The target is an ECF-subfamily RNA polymerase sigma-70 factor from Lysobacter, or possibly one domain of it: MDRHTIDANFEAKLQAHAGIVRKVAGSYAWSPHDRDDLMQDIVAALWQAWPTYDINRPFSTWMYRVALNVAISNVRGETRRRRHHIAYDPDLHDCEASTQSHEDDEHLALLQRAMQSLDPMNRALLMLYLDERSHREIAEVLGISESNVGTKLTRLKDRLRTTLAAA

The starting design is a 66-residue minibinder: SQAEALFDFMVSFLKELLASPEELTFEDVEARLRVATAEDPDRFSPSALRTVLRLAFRLYQLIRPQ

Modelled complex:
């Protein structure tokens, strides 16, 4: 299979599942500028890992795994930069540069607000749950057992109840 | 902002769902959303309300007592 055919297959699958990239980037980035940078980093990581994608496994599961690995690493870098006041940019970039619909921006903002208080693992857990992934799929993405997913969701439930009561 | 208003609306709506003594189906939640938006039906887009419906119902299912 030549390079053009391989590139076209990746682009088609990326477009079909672009919502995953937007969802992950919106949940883990500190600002719209950082969101765009994180999206680019996720796409680059997906492209680099694409030759190793196992066609017998669901593309969305593979995509979530790669994207979340990048995003969690980015949160550690962002936290360090914020501590040193170097990468956080309170000046929001022009949203028109993203070329995304306003409808998508509203959905991402709502999701980001719901997840903002959670540590990176619980954000991933909640995101996958809200995306209606089965416990089995969540376990595969996060690399944990289905039993462990159930336990983590129970703990997440308790944390969300506490947060909601305080609001 | 519009995003802040939508979030505040979703949180308020979710709190109302959790206060119900009855277990609510998706259809029950959808009907309640229609009631909650009846006095200002153009405040939020249909797409934004579909997102609220999906997220609030999934959060309700997660958080509600069993």
């Amino acid at each position: 299979m030549d390079r053009h055919t391989i590139d076209a297959n990746f682009e088609a699958k990326l477009q079909a599942h672009a919502g995953i990239v937007r969802k992950v980037a919106g949940s883990y980035a500190w600002s719209p500028h950082d969101r765009d940078d994180l999206m680019q980093d996720i796409v680059a990581a997906l492209w680099q890992a694409w030759p190793t994608y196992d066609i017998n496994r669901p593309f969305s599961t593979w995509m979530y795994r790669v994207a979340l690995n990048v995003a969690i690493s980015n949160v550690r870098g962002e936290t360090r930069r914020r501590r040193h006041h170097i990468a956080y940019d309170p000046d929001l970039h022009d949203c028109e540069a993203s070329t995304q619909s306003h409808e998508d921006d509203e959905h991402l903002a709502l999701l980001q607000r719901a997840m903002q208080s959670l540590d990176p693992m619980n954000r991933a857990l909640l995101m996958l749950y809200l995306d209606e992934r089965s416990h089995r799929e969540i376990a595969e993405v996060l690399g944990i057992s289905e039993s462990n997913v159930g336990t983590k969701l129970t703990r997440l439930k308790d944390r969300l109840r506490t947060t909601l009561a305080a609001a | 902002s519009q995003a802040e208003a939508l979030f505040d609306f979703m949180v308020s709506f979710l709190k109302e769902l959790l206060a119900s003594p009855e277990e609510l189906t998706f259809e029950d939640v959808e009907a309640r959303l229609r009631v909650a938006t009846a006095e200002d039906p153009d405040r939020f887009s249909p797409s934004a309300l579909r997102t609220v419906l999906r997220l609030a119902f999934r959060l309700y299912q997660l958080i509600r007592p069993q």

The site is a largely helical surface where leucines lie among polar and charged side chains. Binder helix 1 meets target L110, R113, A114 and L164, while binder helix 3 runs from target E103 and H107, past Y129 and L130, to L160 and R161. All structures and binding outcomes here are computed predictions, not laboratory measurements. Each step makes one or more replacements in the working design, the best one so far.

Q: In binder helix 3, R58 hydrogen-bonds to the backbone of target Y129 and rests against Y129 and E132. Does R58->Y enhance predicted affinity over the starting design?

A: No, predicted affinity is diminished. The variant cannot be placed reliably on the target, so its contacts are unknown. Tyrosine probably cannot reproduce arginine's flexible hydrogen bonding, and it offers no positive charge to the acidic E132.

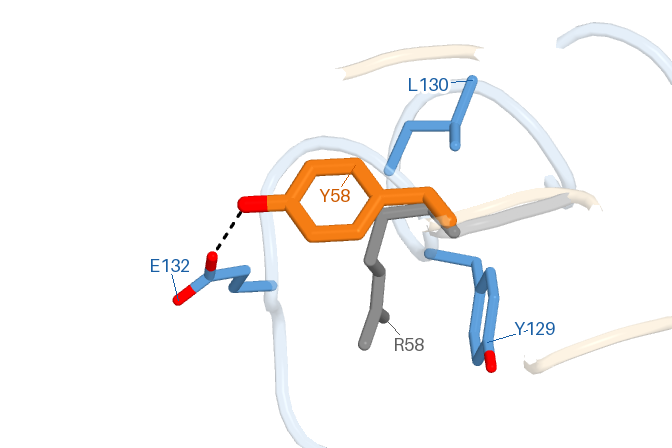
R58->Y is shown with target Y129, L130 and E132, with the old side chain gray, the new one orange and target residues blue. The close-ups each come from a single predicted structure, whose polar contacts are dashed; the text goes by what most predictions agree on, which may be fewer bonds.

Q: Near the end of helix 3, binder I63 lies against target L160 and R161. What is your call on I63->E: keep, cut or indifferent?

A: Cut; predicted binding worsens, and no dependable bound arrangement emerges. Glutamate might seem a natural partner for R161, but placing a charge beside L160, at the expense of a hydrophobic contact, likely costs more than it returns.

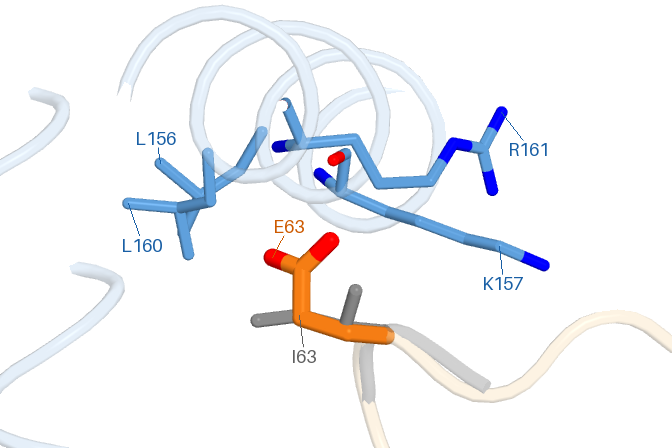
I63->E is overlaid on the earlier design's pose, near target L156, K157, L160 and R161.

Q: Return to binder R58, the partner of target Y129 and E132. Is the R58->V variant expected to bind more tightly than the working design?

A: No; predicted binding is weaker, and the binder's position is uncertain. Valine is short and nonpolar. With both an aromatic and a small branched residue faring worse, arginine's combination of reach, charge and hydrogen bonding appears to matter.

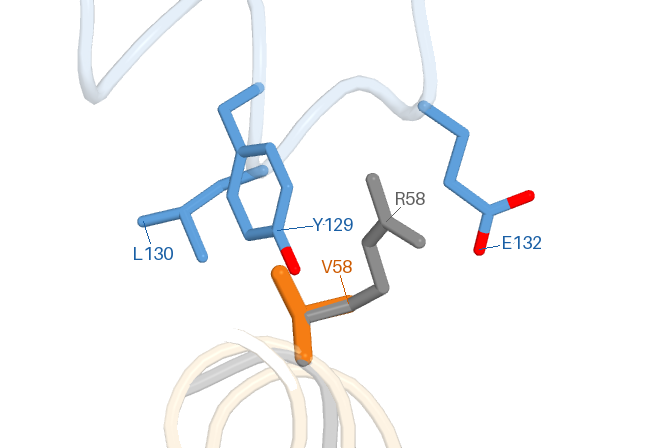
R58->V is overlaid on the earlier design's pose, beside target Y129, L130 and E132.

Q: In helix 3, binder L55 touches target L110 and L130, and binder I63 touches target L160 and R161. Would you classify L55->M with I63->E as affinity-enhancing, affinity-reducing or neutral?

A: Affinity-reducing, by prediction, with no trustworthy complex to inspect. I63->E is already unfavorable alone and could account for the result, so methionine's own effect remains unknown.

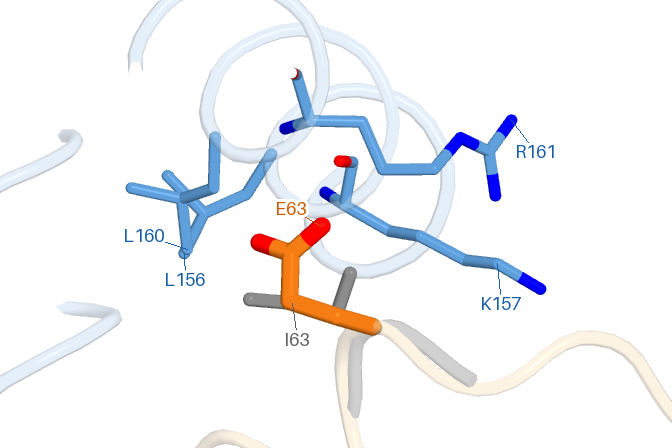
I63->E from this pair is overlaid on the earlier design's pose, near target L156, K157, L160 and R161.

Q: In helix 1, binder F7 sits against target L110, R113 and A114. How does F7->Y affect affinity?

A: Predicted affinity increases, and Y7 enters the working design. The ring keeps the same partners. Elsewhere, target H107 gains a hydrogen bond from binder R54 and a contact with binder L55 but loses its hydrogen bond to binder T51, and binder L62 leaves target K157. A hydroxyl may suit the polar surroundings of R113, though no new contact at position 7 explains the gain.

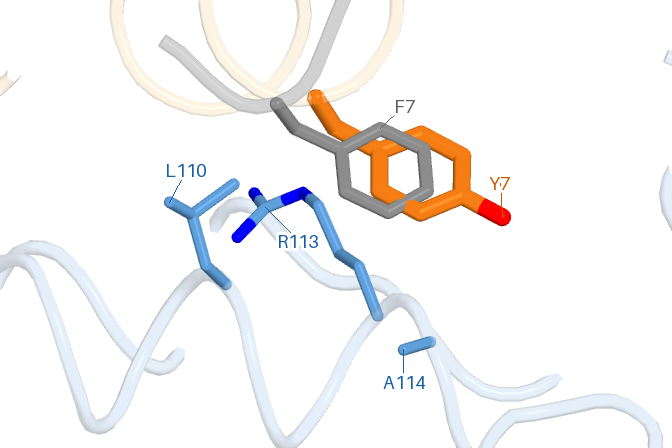
F7->Y is shown with target L110, R113 and A114.

Q: Also in helix 1, binder D8 has no lasting contact with the target, while binder V11 touches target L164. Would a variant with D8->R and V11->I bind less well than the working design?

A: No, it is predicted to bind better, and both replacements carry forward. R8 likewise finds no steady partner, and I11 still meets L164. Isoleucine's extra carbon may fill that contact better, but the charge reversal could also contribute, and this step cannot separate them.

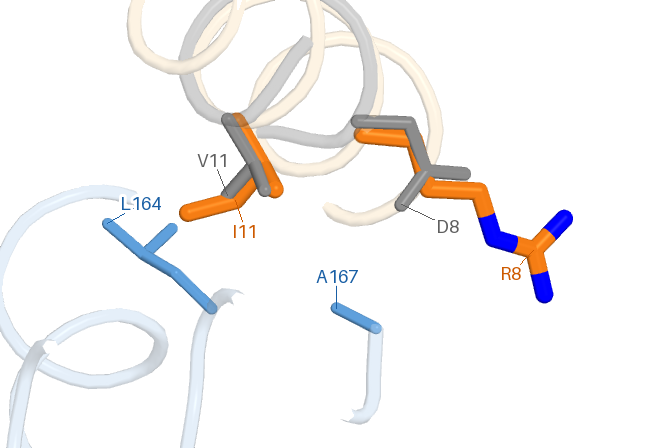
V11->I and D8->R are shown with target L164 and A167.

Q: Binder Y7 spans target L110, R113 and A114. Does Y7->M show enhanced affinity over the working design?

A: No, computed affinity is diminished. M7 only grazes A114. The salt bridge from binder E4 to target R113 disappears, as do the contacts of binder I11 with target L164 and binder T51 with target L110. A flexible chain seems a poor substitute for a broad ring, which may also steady the surrounding interface.

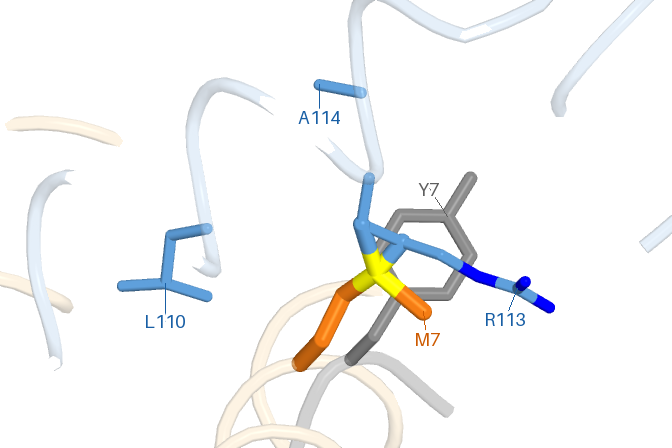
Y7->M is shown with target L110, R113 and A114.

Q: Binder K15, in helix 1, touches target L164 and hydrogen-bonds to the backbones of L164 and A167. Binder R58 bonds to the backbone of target Y129 and now leans on Y129 and L130. For K15->Q with R58->N, is it keep, cut or indifferent?

A: Cut; modelled binding worsens. Q15 retains only the hydrogen bond to L164, N58 retains only the contact with L130, and binder L59 parts from L130. Both new residues are shorter and uncharged, and either could be responsible.

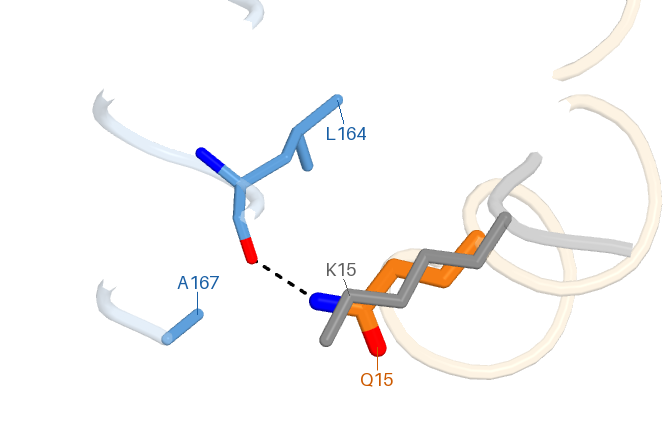
K15->Q is shown with target L164 and A167.

Q: In helix 3, binder Q61 just brushes target Y129. Binder I63 contacts target L160 and R161, and its backbone hydrogen-bonds to R161. Does Q61->G with I63->Y bind more tightly than the working design?

A: No; predicted binding is far weaker, and the variant has no reliable placement. Glycine may destabilize the helix, and tyrosine may be too bulky for isoleucine's space. Neither is tested alone, so the blame cannot be assigned.

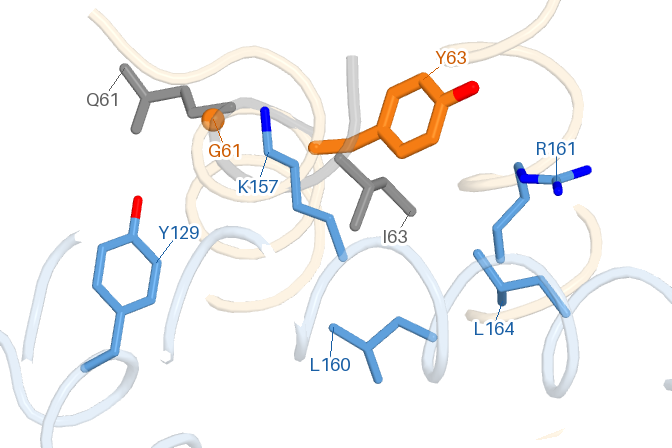
I63->Y and Q61->G are shown with target Y129, K157, L160, R161 and L164.

Q: Binder L55, midway along helix 3, contacts target L110 and L130. Is L55->F affinity-enhancing, affinity-reducing or neutral?

A: Strongly affinity-enhancing in the prediction, so F55 joins the working design. It keeps both leucine partners and adds target H107 and L111. Binder L62 also gains a contact with target L153 and a hydrogen bond from its own backbone to target Y129. The larger ring probably fills a hydrophobic hollow that leucine leaves partly empty, seating the helix better.

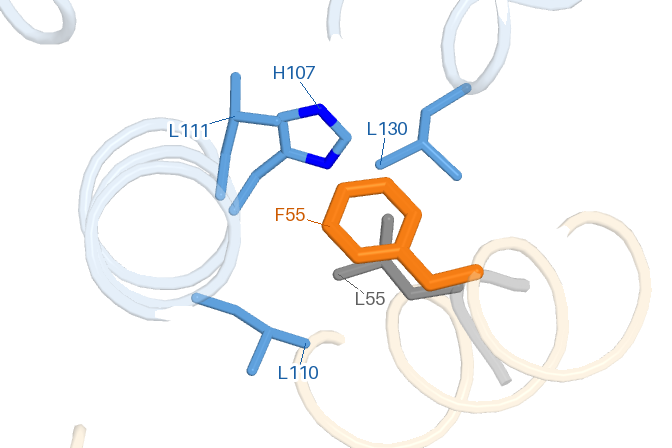
L55->F is shown with target H107, L110, L111 and L130.

Q: Binder R58 and L62, a turn apart in helix 3, both touch and hydrogen-bond to target Y129. R58 also meets target E132, and L62 meets target L153 and K157. What does R58->E with L62->I do to affinity?

A: Predicted affinity decreases sharply, leaving no credible bound structure. Glutamate may be repelled by E132, consistent with the earlier losses on removing this arginine. Isoleucine branches closer to the backbone than leucine and may add a misfit of its own.

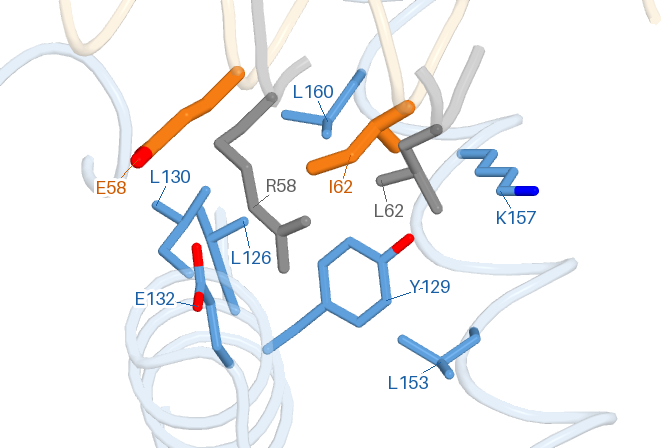
L62->I and R58->E are shown with target L126, Y129, L130, E132, L153, K157 and L160.

Q: Binder L59, in helix 3, rests on target L130. Would the L59->H variant bind less well than the working design?

A: Yes, far less well, as predicted by the model. H59 still touches L130, while binder L62 loses target L153. So small a change in contacts hardly explains the drop. A plausible cause is the cost of burying a polar ring among leucines.

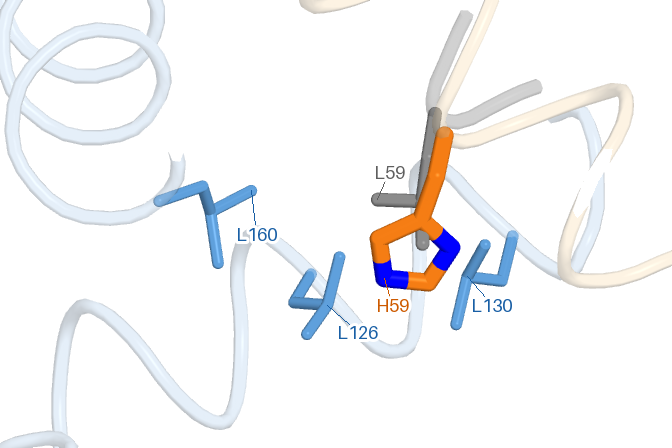
L59->H is shown with target L126, L130 and L160.

Q: Binder M10, in helix 1, lies on target L110, and binder S45, in the loop before helix 3, hydrogen-bonds to target E106. Does M10->A with S45->H enhance affinity over the working design?

A: No, expected affinity is diminished. A10 scarcely reaches L110, and H45 has no steady partner. Binder T51 shifts from target L110 to E106, and binder F55 trades target H107 and L111 for A114. Reduced hydrophobic cover, the missing hydrogen bond, or both may be the cause.

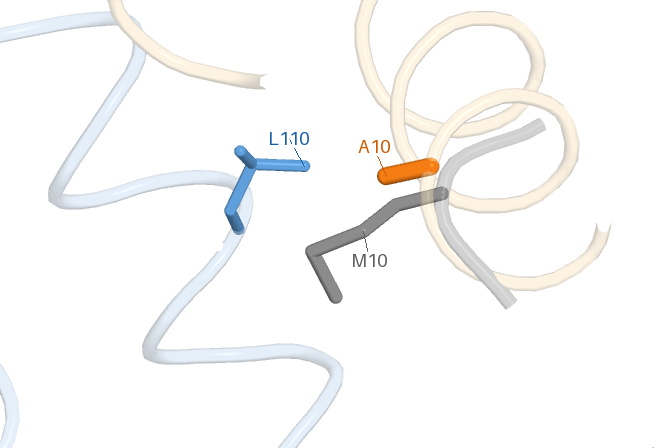
M10->A is shown with target L110.

Q: Consider binder Y7 again, lying across target L110, R113 and A114. What is your call on Y7->N: keep, cut or indifferent?

A: Cut; predicted binding worsens greatly. N7 touches only R113, and the hydrogen bonds from binder S45 to target E106 and from the backbone of binder L62 to target Y129 vanish. A polar group apparently cannot stand in for the ring that covers L110 and A114.

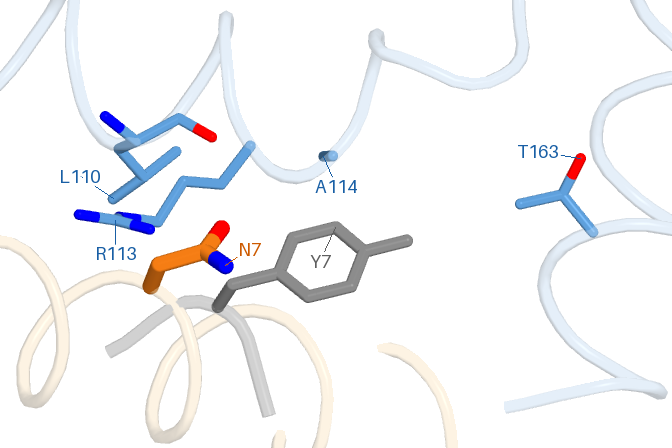
Y7->N is shown with target L110, R113, A114 and T163.

Q: Binder A48, near the start of helix 3, makes only glancing contact with target E106. Does the A48->P variant bind more tightly than the working design?

A: No; computed binding is weaker. P48 skims target H107, and binder S47 and T51 gain hydrogen bonds to that histidine. However, binder S45 and S47 lose theirs to E106, and binder F55 loses H107. Proline's rigid backbone may reposition this end of the helix, though the contacts alone do not show why the trade is unfavorable.

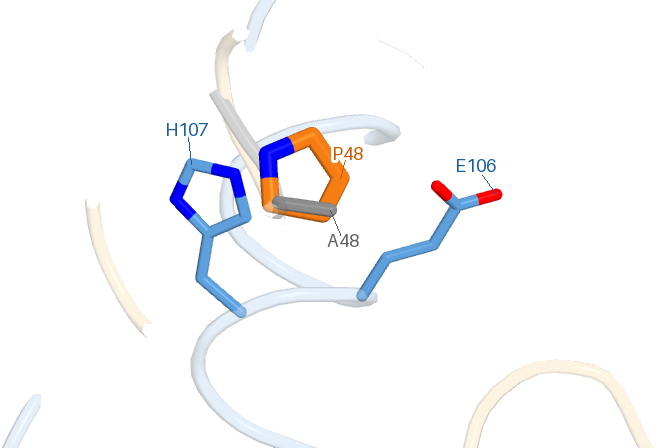
A48->P is shown with target E106 and H107.

Q: Y7->L puts a branched hydrophobic side chain where the binder's ring meets target L110, R113 and A114. Would you classify it as affinity-enhancing, affinity-reducing or neutral?

A: Strongly affinity-reducing, as modelled. L7 keeps only A114. Binder E4 loses its salt bridge to target R113, binder M10 leaves target L110, and binder S45 loses its bond to target E106. Taken with methionine and asparagine, this suggests that position 7 needs aromatic size and shape, beyond hydrophobicity or polarity alone.

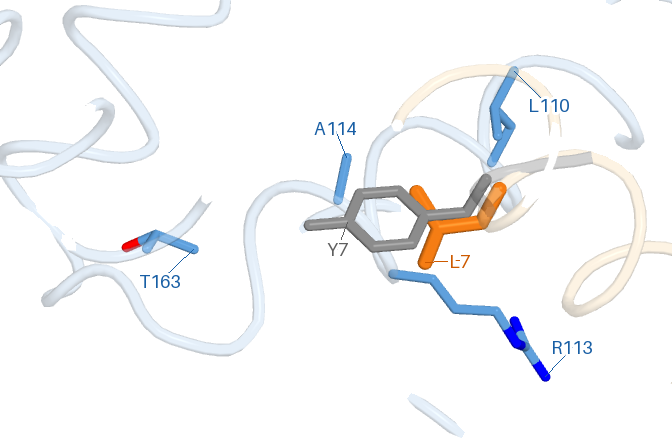
Y7->L is shown with target L110, R113, A114 and T163.

Q: Binder F55 nestles among target H107, L110, L111 and L130. How would you evaluate the effect of F55->Y on affinity?

A: Predicted affinity decreases. Y55 retains only L130, and although binder R54 gains a salt bridge with target D131, binder S47 loses its hydrogen bond to target E106. The added hydroxyl, favorable at position 7, probably lacks room or a partner in this mostly nonpolar hollow.

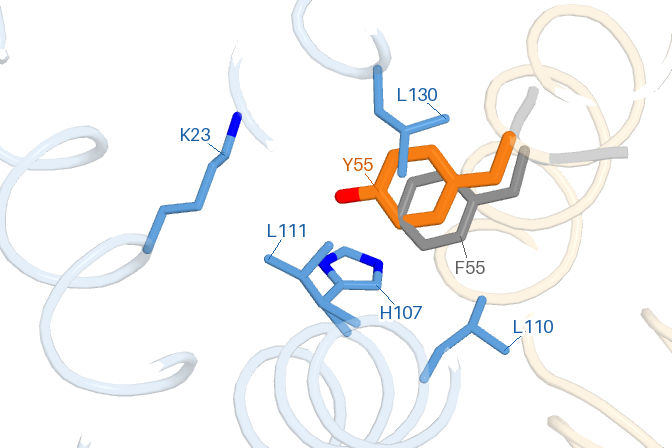
F55->Y is shown with target K23, H107, L110, L111 and L130.

The best design overall carries F7->Y, D8->R, V11->I and L55->F: SQAEALYRFMISFLKELLASPEELTFEDVEARLRVATAEDPDRFSPSALRTVLRFAFRLYQLIRPQ

It is predicted to bind far better than the starting design, and its interface is modelled with confidence.

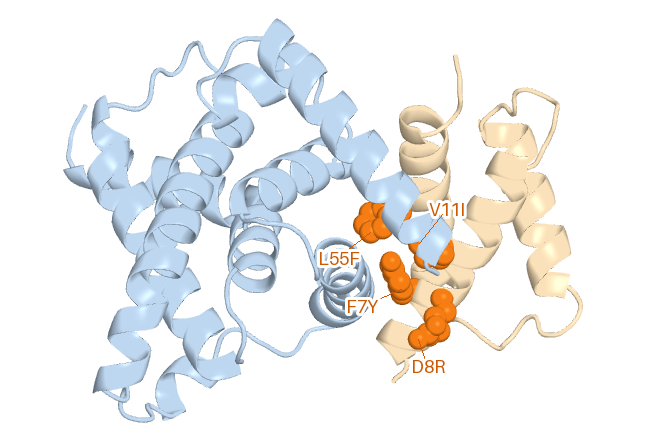
The whole final complex is shown with the target pale blue, the binder pale orange and the side chains that differ from the start as orange spheres.

For this target, the predictions favor two aromatic binder residues around target L110: tyrosine at position 7, which also meets target R113 and A114, and phenylalanine at 55, which reaches target H107, L111 and L130. Hydrophobic side chains extend the interface, with binder M10 on target L110, binder I11 and L14 on target L164, binder L59 on target L130, binder L62 on target Y129 and L153, and binder I63 on target L160. Among these supporting positions, only 59 and 63 are tested by single replacements.

For polar contacts, the predictions favor arginine at binder position 58, facing the backbone of target Y129 and the acidic E132. Less direct evidence supports keeping binder E4 by target R113, binder K15 by the backbone of target L164 and A167, and binder S45 and S47 by target E106. In the binder, the predictions argue against nonaromatic residues at 7, proline at 48, a hydroxyl on the ring at 55, the loss of arginine at 58, and polar or charged side chains at 59 and 63.